# Designing a nanobody against a DUF3237 family protein

Target, a DUF3237 family protein, numbered sequentially from 1: MKYPCLVPKQLCKADIHVCIEQEGLTEDGGPIPAFEADLKCNYQDTAKTVLTAEGKQVQLSGVAMMPGDICPELPVISGGTVTIFGVERTIYQGNKARNPDGTVNYTELRLI

Starting nanobody, numbered the same way: EVQLVESGGGLVQAGGSLRLSCVASGITFDTTRMAWYRQPPGNERDWVATIFDDYTNYADSVKGRFTVSRDNAKNTLYLQMNSLEPEDTATYYCWDYYSAIWGQGTLVTVSS

Structure prediction before any mutation:
């Protein structure tokens, strides 16, 4: 096994509904969905502080991780929402974590 | 920006032990997104070990001899290498899955 997945599938026990948005707005000013699915994730309910592009500190509500590339047709996760434990949260940042050969090891969604 | 600095390498006799450190800076969450790799002379970099929370994985060639651990307060990933063999001779690198970067590496030479 050259690149084992960092996130074990057996630890992905939380149900998550993911709605990833593309750039732009509908005529009504709403977001444009690009990918939507029901998945299993490893969810870490952690209060971690990150910096915005403007340098402001933001405290995350949690991080959802899923093995592999959940949305191969979308090279970048720009934003969107998830529903987890009956609560809708905003995707602050999506990241496709990569193996050294550039293939995707796991998908991470940072939530506020 | 993220930087990874490995240390602890050196010359050791077969059967000996070394502990490697990888100190991370600029990482926004924790060191759970990191792994150890090694590059034997004249070869490609091979995966050695990963840690995710309390779950560890090892390449078959090092199982039972190497132990990965971390200290999140110091943003440091460790690799304890016991019962070293000449085939463990390599430059050891840490890899950050989130930022997709390598450290500079630390050389381990195991003499017979």
């Amino acid at each position: 096994m050259k690149y084992p997945c960092l996130v074990p599938k057996q630890l992905c026990k939380a149900d998550i509904h993911v709605c990833i948005e593309q750039e732009g707005l509908t005529e009504d000013g709403g977001p444009i969905p690009a990918f939507e699915a029901d998945l299993k994730c490893n969810y870490q309910d952690t209060a971690k502080t990150v910096l915005t592009a403007e340098g402001k500190q933001v405290q995350l509500s949690g991080v959802a991780m899923m093995p592999g590339d959940i949305c191969p047709e979308l090279p970048v996760i720009s934003g969107g929402t998830v529903t987890i434990f009956g609560v809708e949260r905003t995707i602050y940042q999506g990241n496709k974590a990569r193996n050294p050969d550039g293939t995707v090891n796991y998908t991470e969604l940072r939530l506020i | 920006e993220v930087q990874l600095v490995e240390s602890g390498g050196g010359l050791v006799q077969a059967g000996g032990s070394l502990r490697l450190s990888c100190v991370a800076s600029g990482i926004t969450f924790d060191t759970t997104r990191m792994a150890w790799y090694r590059q034997p002379p004249g070869n490609e970099r091979d995966w050695v070990a990963t840690i995710f929370d309390d779950y560890t994985n090892y390449a078959d060639s090092v199982k039972g001899r190497f132990t990965v651990s971390r200290d999140n307060a110091k943003n440091t990933l460790y690799l304890q290498m016991n019962s070293l063999e000449p085939e463990d001779t390599a430059t050891y690198y840490c890899w950050d899955y989130y930022s997709a970067i390598w450290g500079q590496g630390t050389l381990v030479t195991v003499s017979s």

Every structure and every binding outcome in this document was computed by a model; none of it was measured in a laboratory.

## T32A, F52L and A100E

The first design made three changes to the starting nanobody, which served as the parent sequence. T32→A in CDR1 and A100→E in CDR3 replaced residues with no steady contact to the target. F52→L, in CDR2, replaced a phenylalanine that lay against the target's L6, V7, P8, L11, N42 and M65.

Together, the three changes were predicted to weaken binding to the target by a wide margin, so the parent sequence stayed. L52 kept only L6, while E100 rested against the target's R98. The binder's Y98 also lost R110. A likely reason is that leucine, being smaller, covered less of the target's greasy surface in this pose.

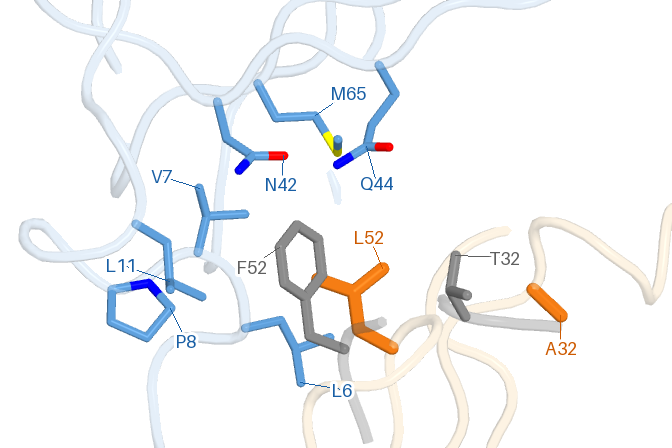
Close-up of F52L and T32A near target residues L6, V7, P8, L11, N42, Q44 and M65, with the old side chains gray, the new ones orange and the target's residues blue. Dashes in these pictures mark polar contacts in a single prediction; the description keeps to bonds found in a majority of the models.

## T32P and Y98H

T32→P returned to that quiet CDR1 position. Y98→H changed a CDR3 tyrosine that packed against the target's N95 and R110 and hydrogen-bonded to R110.

For this pair, relative to the parent sequence, predicted binding deteriorated, and neither change was kept. H98 made only light contact with the target's N95, A97, Y106 and E108, and P32 made none that lasted. Losing the tyrosine's hold on R110 probably hurt, although the proline can't be ruled out as a contributor.

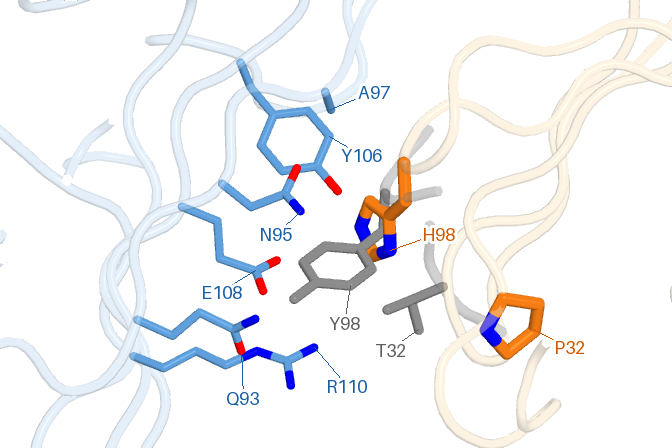
Close-up of Y98H and T32P, with target residues Q93, N95, A97, Y106, E108 and R110.

## R33F and Y98E

R33, in CDR1, formed a salt bridge with the target's E108, and R33→F removed that charge. Y98→E placed an acid where the tyrosine had met R110.

The thing to know about this pair is that it was predicted to weaken the interaction with the target severely. The parent sequence stayed. E98 did form a salt bridge with R110, and F33 packed against L6 and Y106. But the binder shifted, and F52 lost L6, V7 and L11. One new charge pair apparently didn't make up for that lost greasy contact.

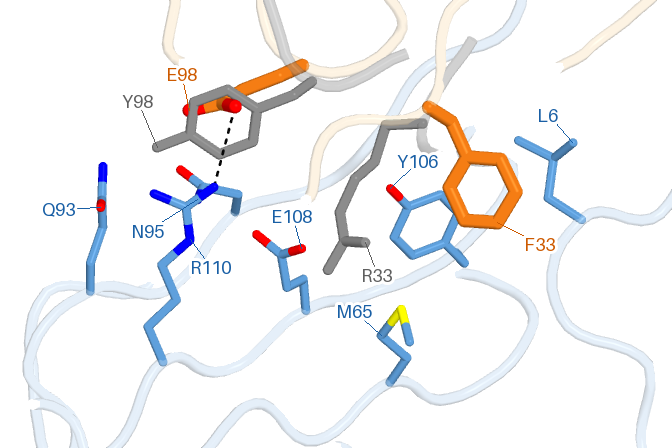
Close-up of R33F and Y98E, with target residues L6, M65, Q93, N95, Y106, E108 and R110.

## D30E and Y98N

D30→E kept the negative charge on a CDR1 residue that formed a salt bridge with the target's K48. Y98→N put a small polar side chain in place of the tyrosine at N95 and R110.

Once these changes were made, the binder was expected to grip the target more loosely than the parent sequence did, and it was set aside. E30 reached K48 only through a backbone hydrogen bond, and N98 lightly brushed N95, A97 and Y106. In this pose, asparagine was probably too small to replace the tyrosine's contacts.

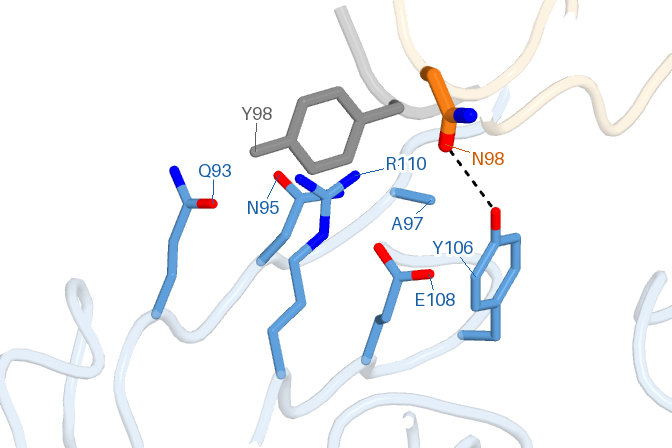
Close-up of Y98N, with target residues Q93, N95, A97, Y106, E108 and R110.

## F29D, R33Y and Y98D

F29, in CDR1, packed against the target's K48, V50, L60 and R110 before F29→D. R33→Y gave up the salt bridge with E108, and Y98→D replaced the tyrosine at N95 and R110.

Predicted binding strength for this variant seemed far lower than for the parent sequence, which remained in place. The model gave no trustworthy placement for the new residues, so there are no contacts to explain the result. One plausible factor is that a charged aspartate suits V50 and L60 poorly.

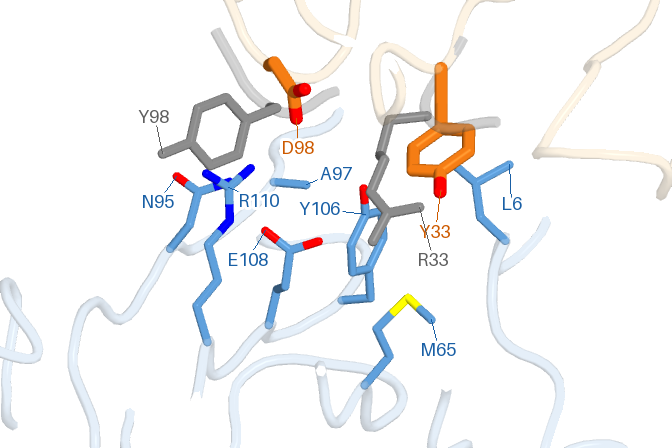
Close-up of R33Y and Y98D, with target residues L6, M65, N95, A97, Y106, E108 and R110.

## F29L, D53H and Y97H

F29→L offered a smaller greasy side chain at the same CDR1 site. D53→H changed a CDR2 residue that hydrogen-bonded to the target's Q44. Y97→H changed a CDR3 tyrosine that packed against L6 and N105 while its backbone paired with that of R98.

These substitutions were predicted to reduce affinity for the target greatly, and the parent sequence carried on. Again there was no reliable pose, so the cause can't be read from contacts or pinned on one change.

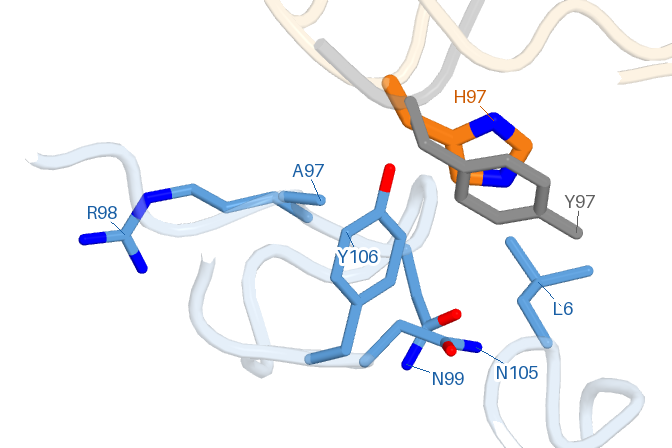
Close-up of Y97H, with target residues L6, A97, R98, N99, N105 and Y106.

## R33K, T50E and F52W

R33→K kept a positive charge opposite the target's E108. T50→E changed a CDR2 threonine resting on L6, and F52→W enlarged the aromatic side chain beside it.

The combination was predicted to weaken binding to the target substantially. It wasn't adopted. K33 lay against Y106 rather than pairing with E108. E50 touched P4 and L6, while W52 kept L6 and M65 and hydrogen-bonded to L6's backbone. Y98 lost R110 altogether, and Y97 exchanged N105 for A97. A charged glutamate against P4 and L6 is one likely drawback.

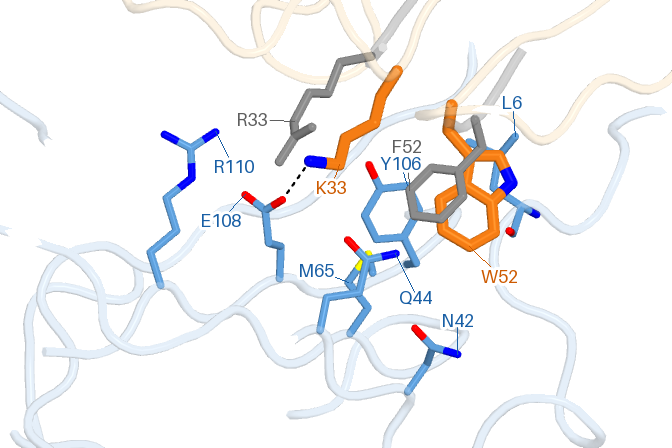
Close-up of F52W and R33K, with the old binder laid onto the new pose and target residues L6, N42, Q44, M65, Y106, E108 and R110.

## R33K, Y98Q and A100G

R33→K appeared again, at the arginine paired with E108. Y98→Q replaced the tyrosine at N95 and R110, and A100→G trimmed a residue with no steady contact.

Relative to the parent sequence, predicted binding persisted about unchanged, and the parent sequence stayed. K33 packed against L6 and M65, Q98 hydrogen-bonded to E108, and Y97 lost its backbone pairing with R98. The polar glutamine's new bond may have offset some of the losses.

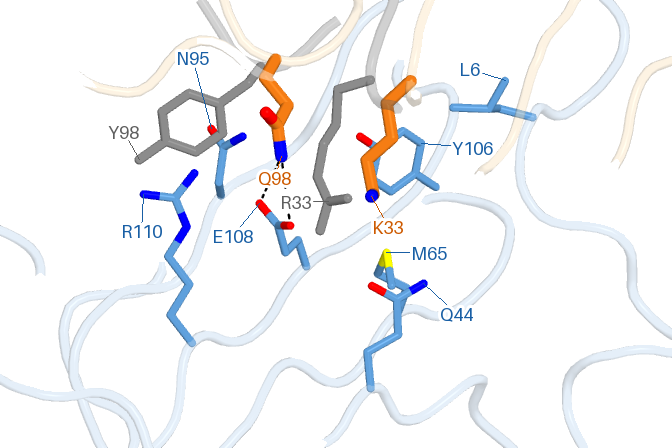
Close-up of R33K and Y98Q, with target residues L6, Q44, M65, N95, Y106, E108 and R110.

## R33G, F52L and Y98N

R33→G removed the whole side chain that paired with the target's E108. F52→L and Y98→N both returned, this time together, at the sites facing the L6 patch and N95 with R110.

The thing to know about this trio is that it was predicted to strengthen the interaction with the target. All three changes were carried forward in a new parent sequence. The binder shifted: G33's backbone hydrogen-bonded to Y106, L52 packed against L6, M65 and Y106, and N98 hydrogen-bonded to N95. T31 gained a hydrogen bond to R110, and Y97 gained contact with R98. The smaller side chains may have allowed this new fit, but the three changes can't be credited separately.

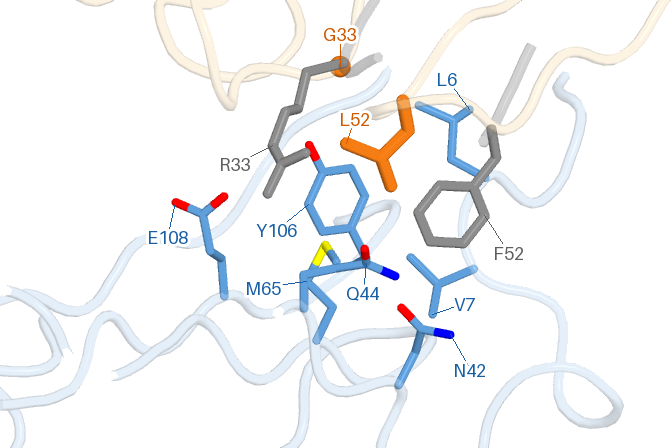
Close-up of F52L and R33G, with target residues L6, V7, N42, Q44, M65, Y106 and E108.

## G33T, Y55T and Y97L

G33→T added a side chain where the glycine's backbone bonded to the target's Y106. Y55→T changed a CDR2 tyrosine packed against P8 and L11. Y97→L changed the tyrosine that now touched L6, R98, N99 and N105 and still paired with R98's backbone.

Once these changes were made, the binder was expected to grip the target far more loosely than the parent sequence did, so they were dropped. No dependable pose emerged. Two aromatic rings were lost at once, which may be part of the reason.

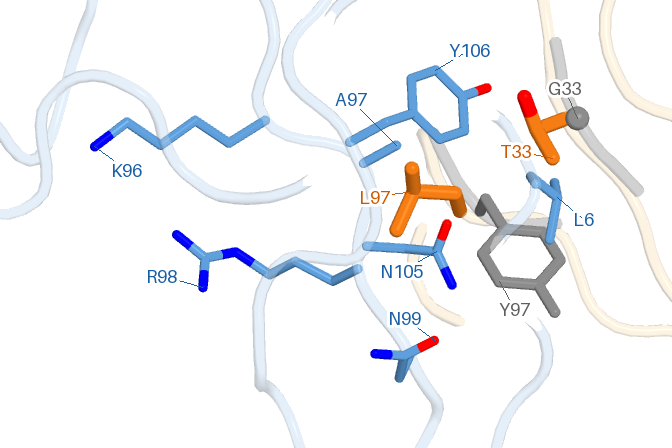
Close-up of Y97L and G33T, with the variant laid onto the earlier design's pose and target residues L6, K96, A97, R98, N99, N105 and Y106.

## D30L and G33V

D30→L removed an acid that, in the new parent sequence, only lightly touched the target's K48. G33→V added a greasy side chain beside Y106.

Predicted binding strength for this pair seemed far lower than for the parent sequence, which was retained. L30 had no steady contact. V33 packed against Y106, but the backbone bond there was gone and L52 lost both L6 and Y106. The larger valine may have crowded L52.

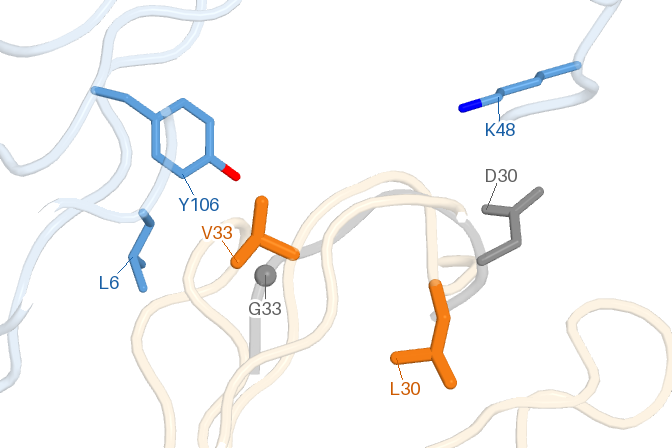
Close-up of G33V and D30L, with target residues L6, K48 and Y106.

## D30T, L52Y and W95T

D30→T changed the residue near K48. L52→Y enlarged the side chain resting on L6, M65 and Y106. W95→T changed a CDR3 tryptophan that packed against the target's R98, N99 and P100, with a side-chain hydrogen bond to R98's backbone.

These substitutions were predicted to reduce affinity for the target sharply, and none was kept. The pose was too uncertain to interpret. Threonine can't supply tryptophan's broad aromatic surface, a probable cost.

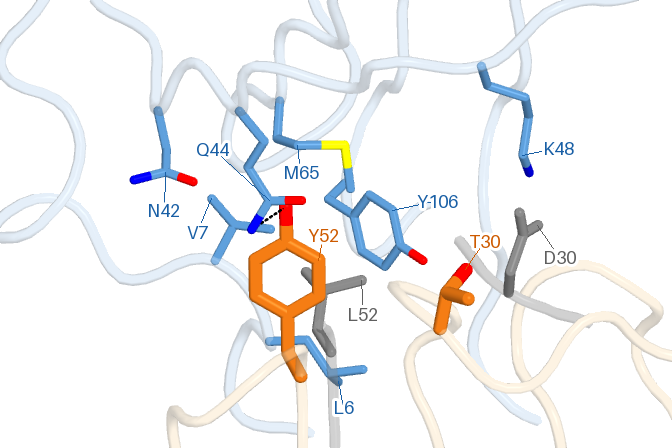
Close-up of L52Y and D30T, with target residues L6, V7, N42, Q44, K48, M65 and Y106.

## T28R, Y55E and Y97K

T28→R put a positive charge on a CDR1 residue lightly touching the target's R110. Y55→E replaced the tyrosine at P8 and L11, and Y97→K replaced the one at L6, R98, N99 and N105.

The three changes were predicted to weaken binding to the target markedly, leaving the parent sequence as it was. The binder shifted. R28 found no steady partner, and E55 only grazed Q44. K97 kept L6 and N105, added A97, and hydrogen-bonded to R98's backbone. New framework contacts from Y37 and W47 came alongside lost bonds from T31 to R110 and G33 to Y106. Like charges at R28 and R110 probably didn't help.

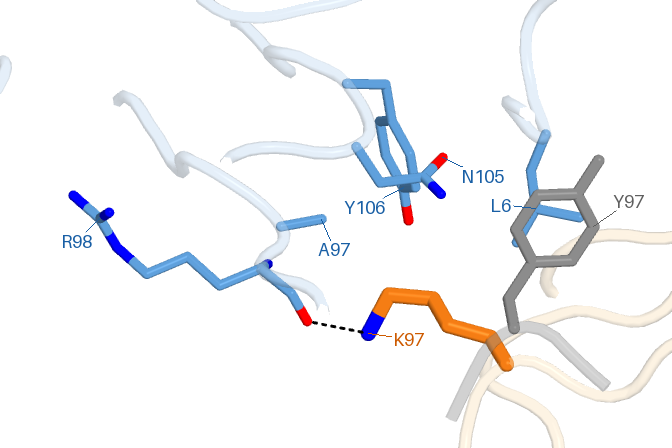
Close-up of Y97K, with the old binder laid onto the new pose and target residues L6, A97, R98, N105 and Y106.

## D53I, W95I and Y97T

D53→I changed a CDR2 residue that lightly touched the target's Q44. W95→I and Y97→T changed the two CDR3 aromatics that lay along R98 and N99.

Relative to the parent sequence, predicted binding deteriorated badly, and the design was discarded. With no confident placement, contacts offer no explanation. Loss of both aromatic side chains is a reasonable suspect.

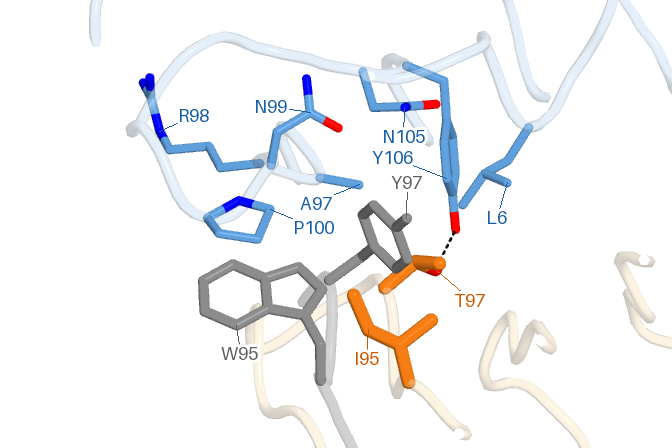
Close-up of Y97T and W95I, with target residues L6, A97, R98, N99, P100, N105 and Y106.

## T50V, L52V and Y97V

T50→V changed the threonine resting on the target's L6. L52→V shortened the side chain at L6, M65 and Y106, and Y97→V replaced the CDR3 tyrosine.

The thing to know about this trio is that it was predicted to weaken the interaction with the target heavily. The parent sequence stayed. No clear pose was available here either. Valine lacks tyrosine's ring, which may have mattered at position 97.

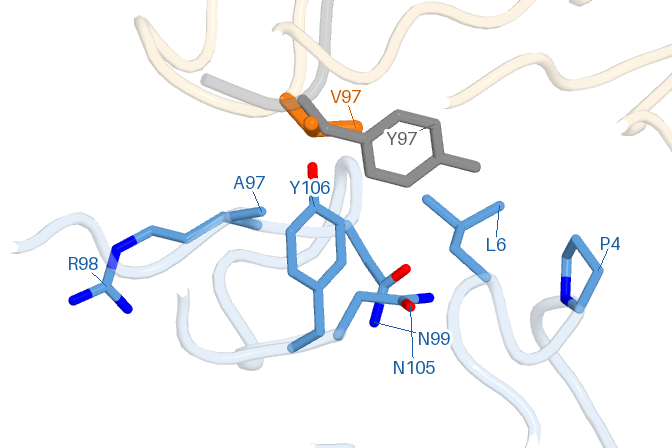
Close-up of Y97V, with target residues P4, L6, A97, R98, N99, N105 and Y106.

## T28D and D53G

T28→D put an acid on the CDR1 residue that lightly touched the target's R110. D53→G removed the side chain that grazed Q44.

Once both changes were made, the binder was expected to grip the target more tightly than the parent sequence did, and both were carried forward. D28 formed salt bridges with K48 and R110, while G53 made no steady contact. Y55 added L6, and N98 gained hydrogen bonds to N95, through its backbone, and to Y106. Opposite charges at D28 probably helped, though D53→G came with it.

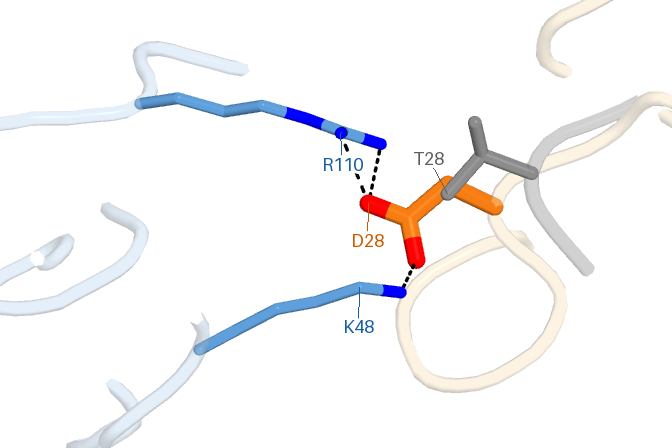
Close-up of T28D, with target residues K48 and R110.

## The best design

The overall best design carried T28D, R33G, F52L, D53G and Y98N, and was predicted to bind better than the starting nanobody.

Final sequence: EVQLVESGGGLVQAGGSLRLSCVASGIDFDTTGMAWYRQPPGNERDWVATILGDYTNYADSVKGRFTVSRDNAKNTLYLQMNSLEPEDTATYYCWDYNSAIWGQGTLVTVSS

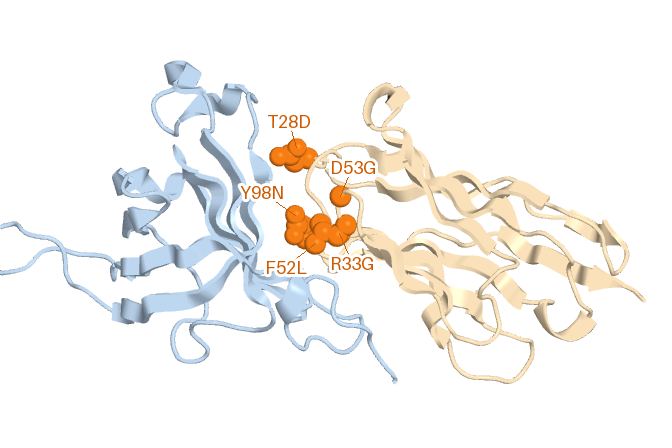
The whole final complex, with the target pale blue, the binder pale orange and the side chains that differ from the start shown as orange spheres.

## What this target wants from a binder

The predictions favor keeping two aromatic residues in CDR3. Y97 met the target's L6, R98, N99 and N105, and W95 met R98, N99 and P100. Every design that replaced either was predicted to be far worse, though always with other changes present.

In CDR2, position 52 needs a greasy side chain that fits the pose. Leucine appeared in both a poor design and the best one, so its value depended on context. Y55 covered L6, P8 and L11, and designs with threonine or glutamate there fared badly, again in company.

Near K48 and R110, the predictions favor an acid at position 28 and advise against arginine. At position 33, glycine let the backbone reach Y106; threonine and valine later appeared only in much weaker designs. At position 98, asparagine worked in the shifted pose but not in the original one.

The framework residues Y37, W47 and W102 touched Y3, P4 and P100 and were never changed, so keeping them is the cautious choice. The main things to avoid are positive charge facing R110, loss of the CDR3 aromatics, and judging any single change apart from the pose around it.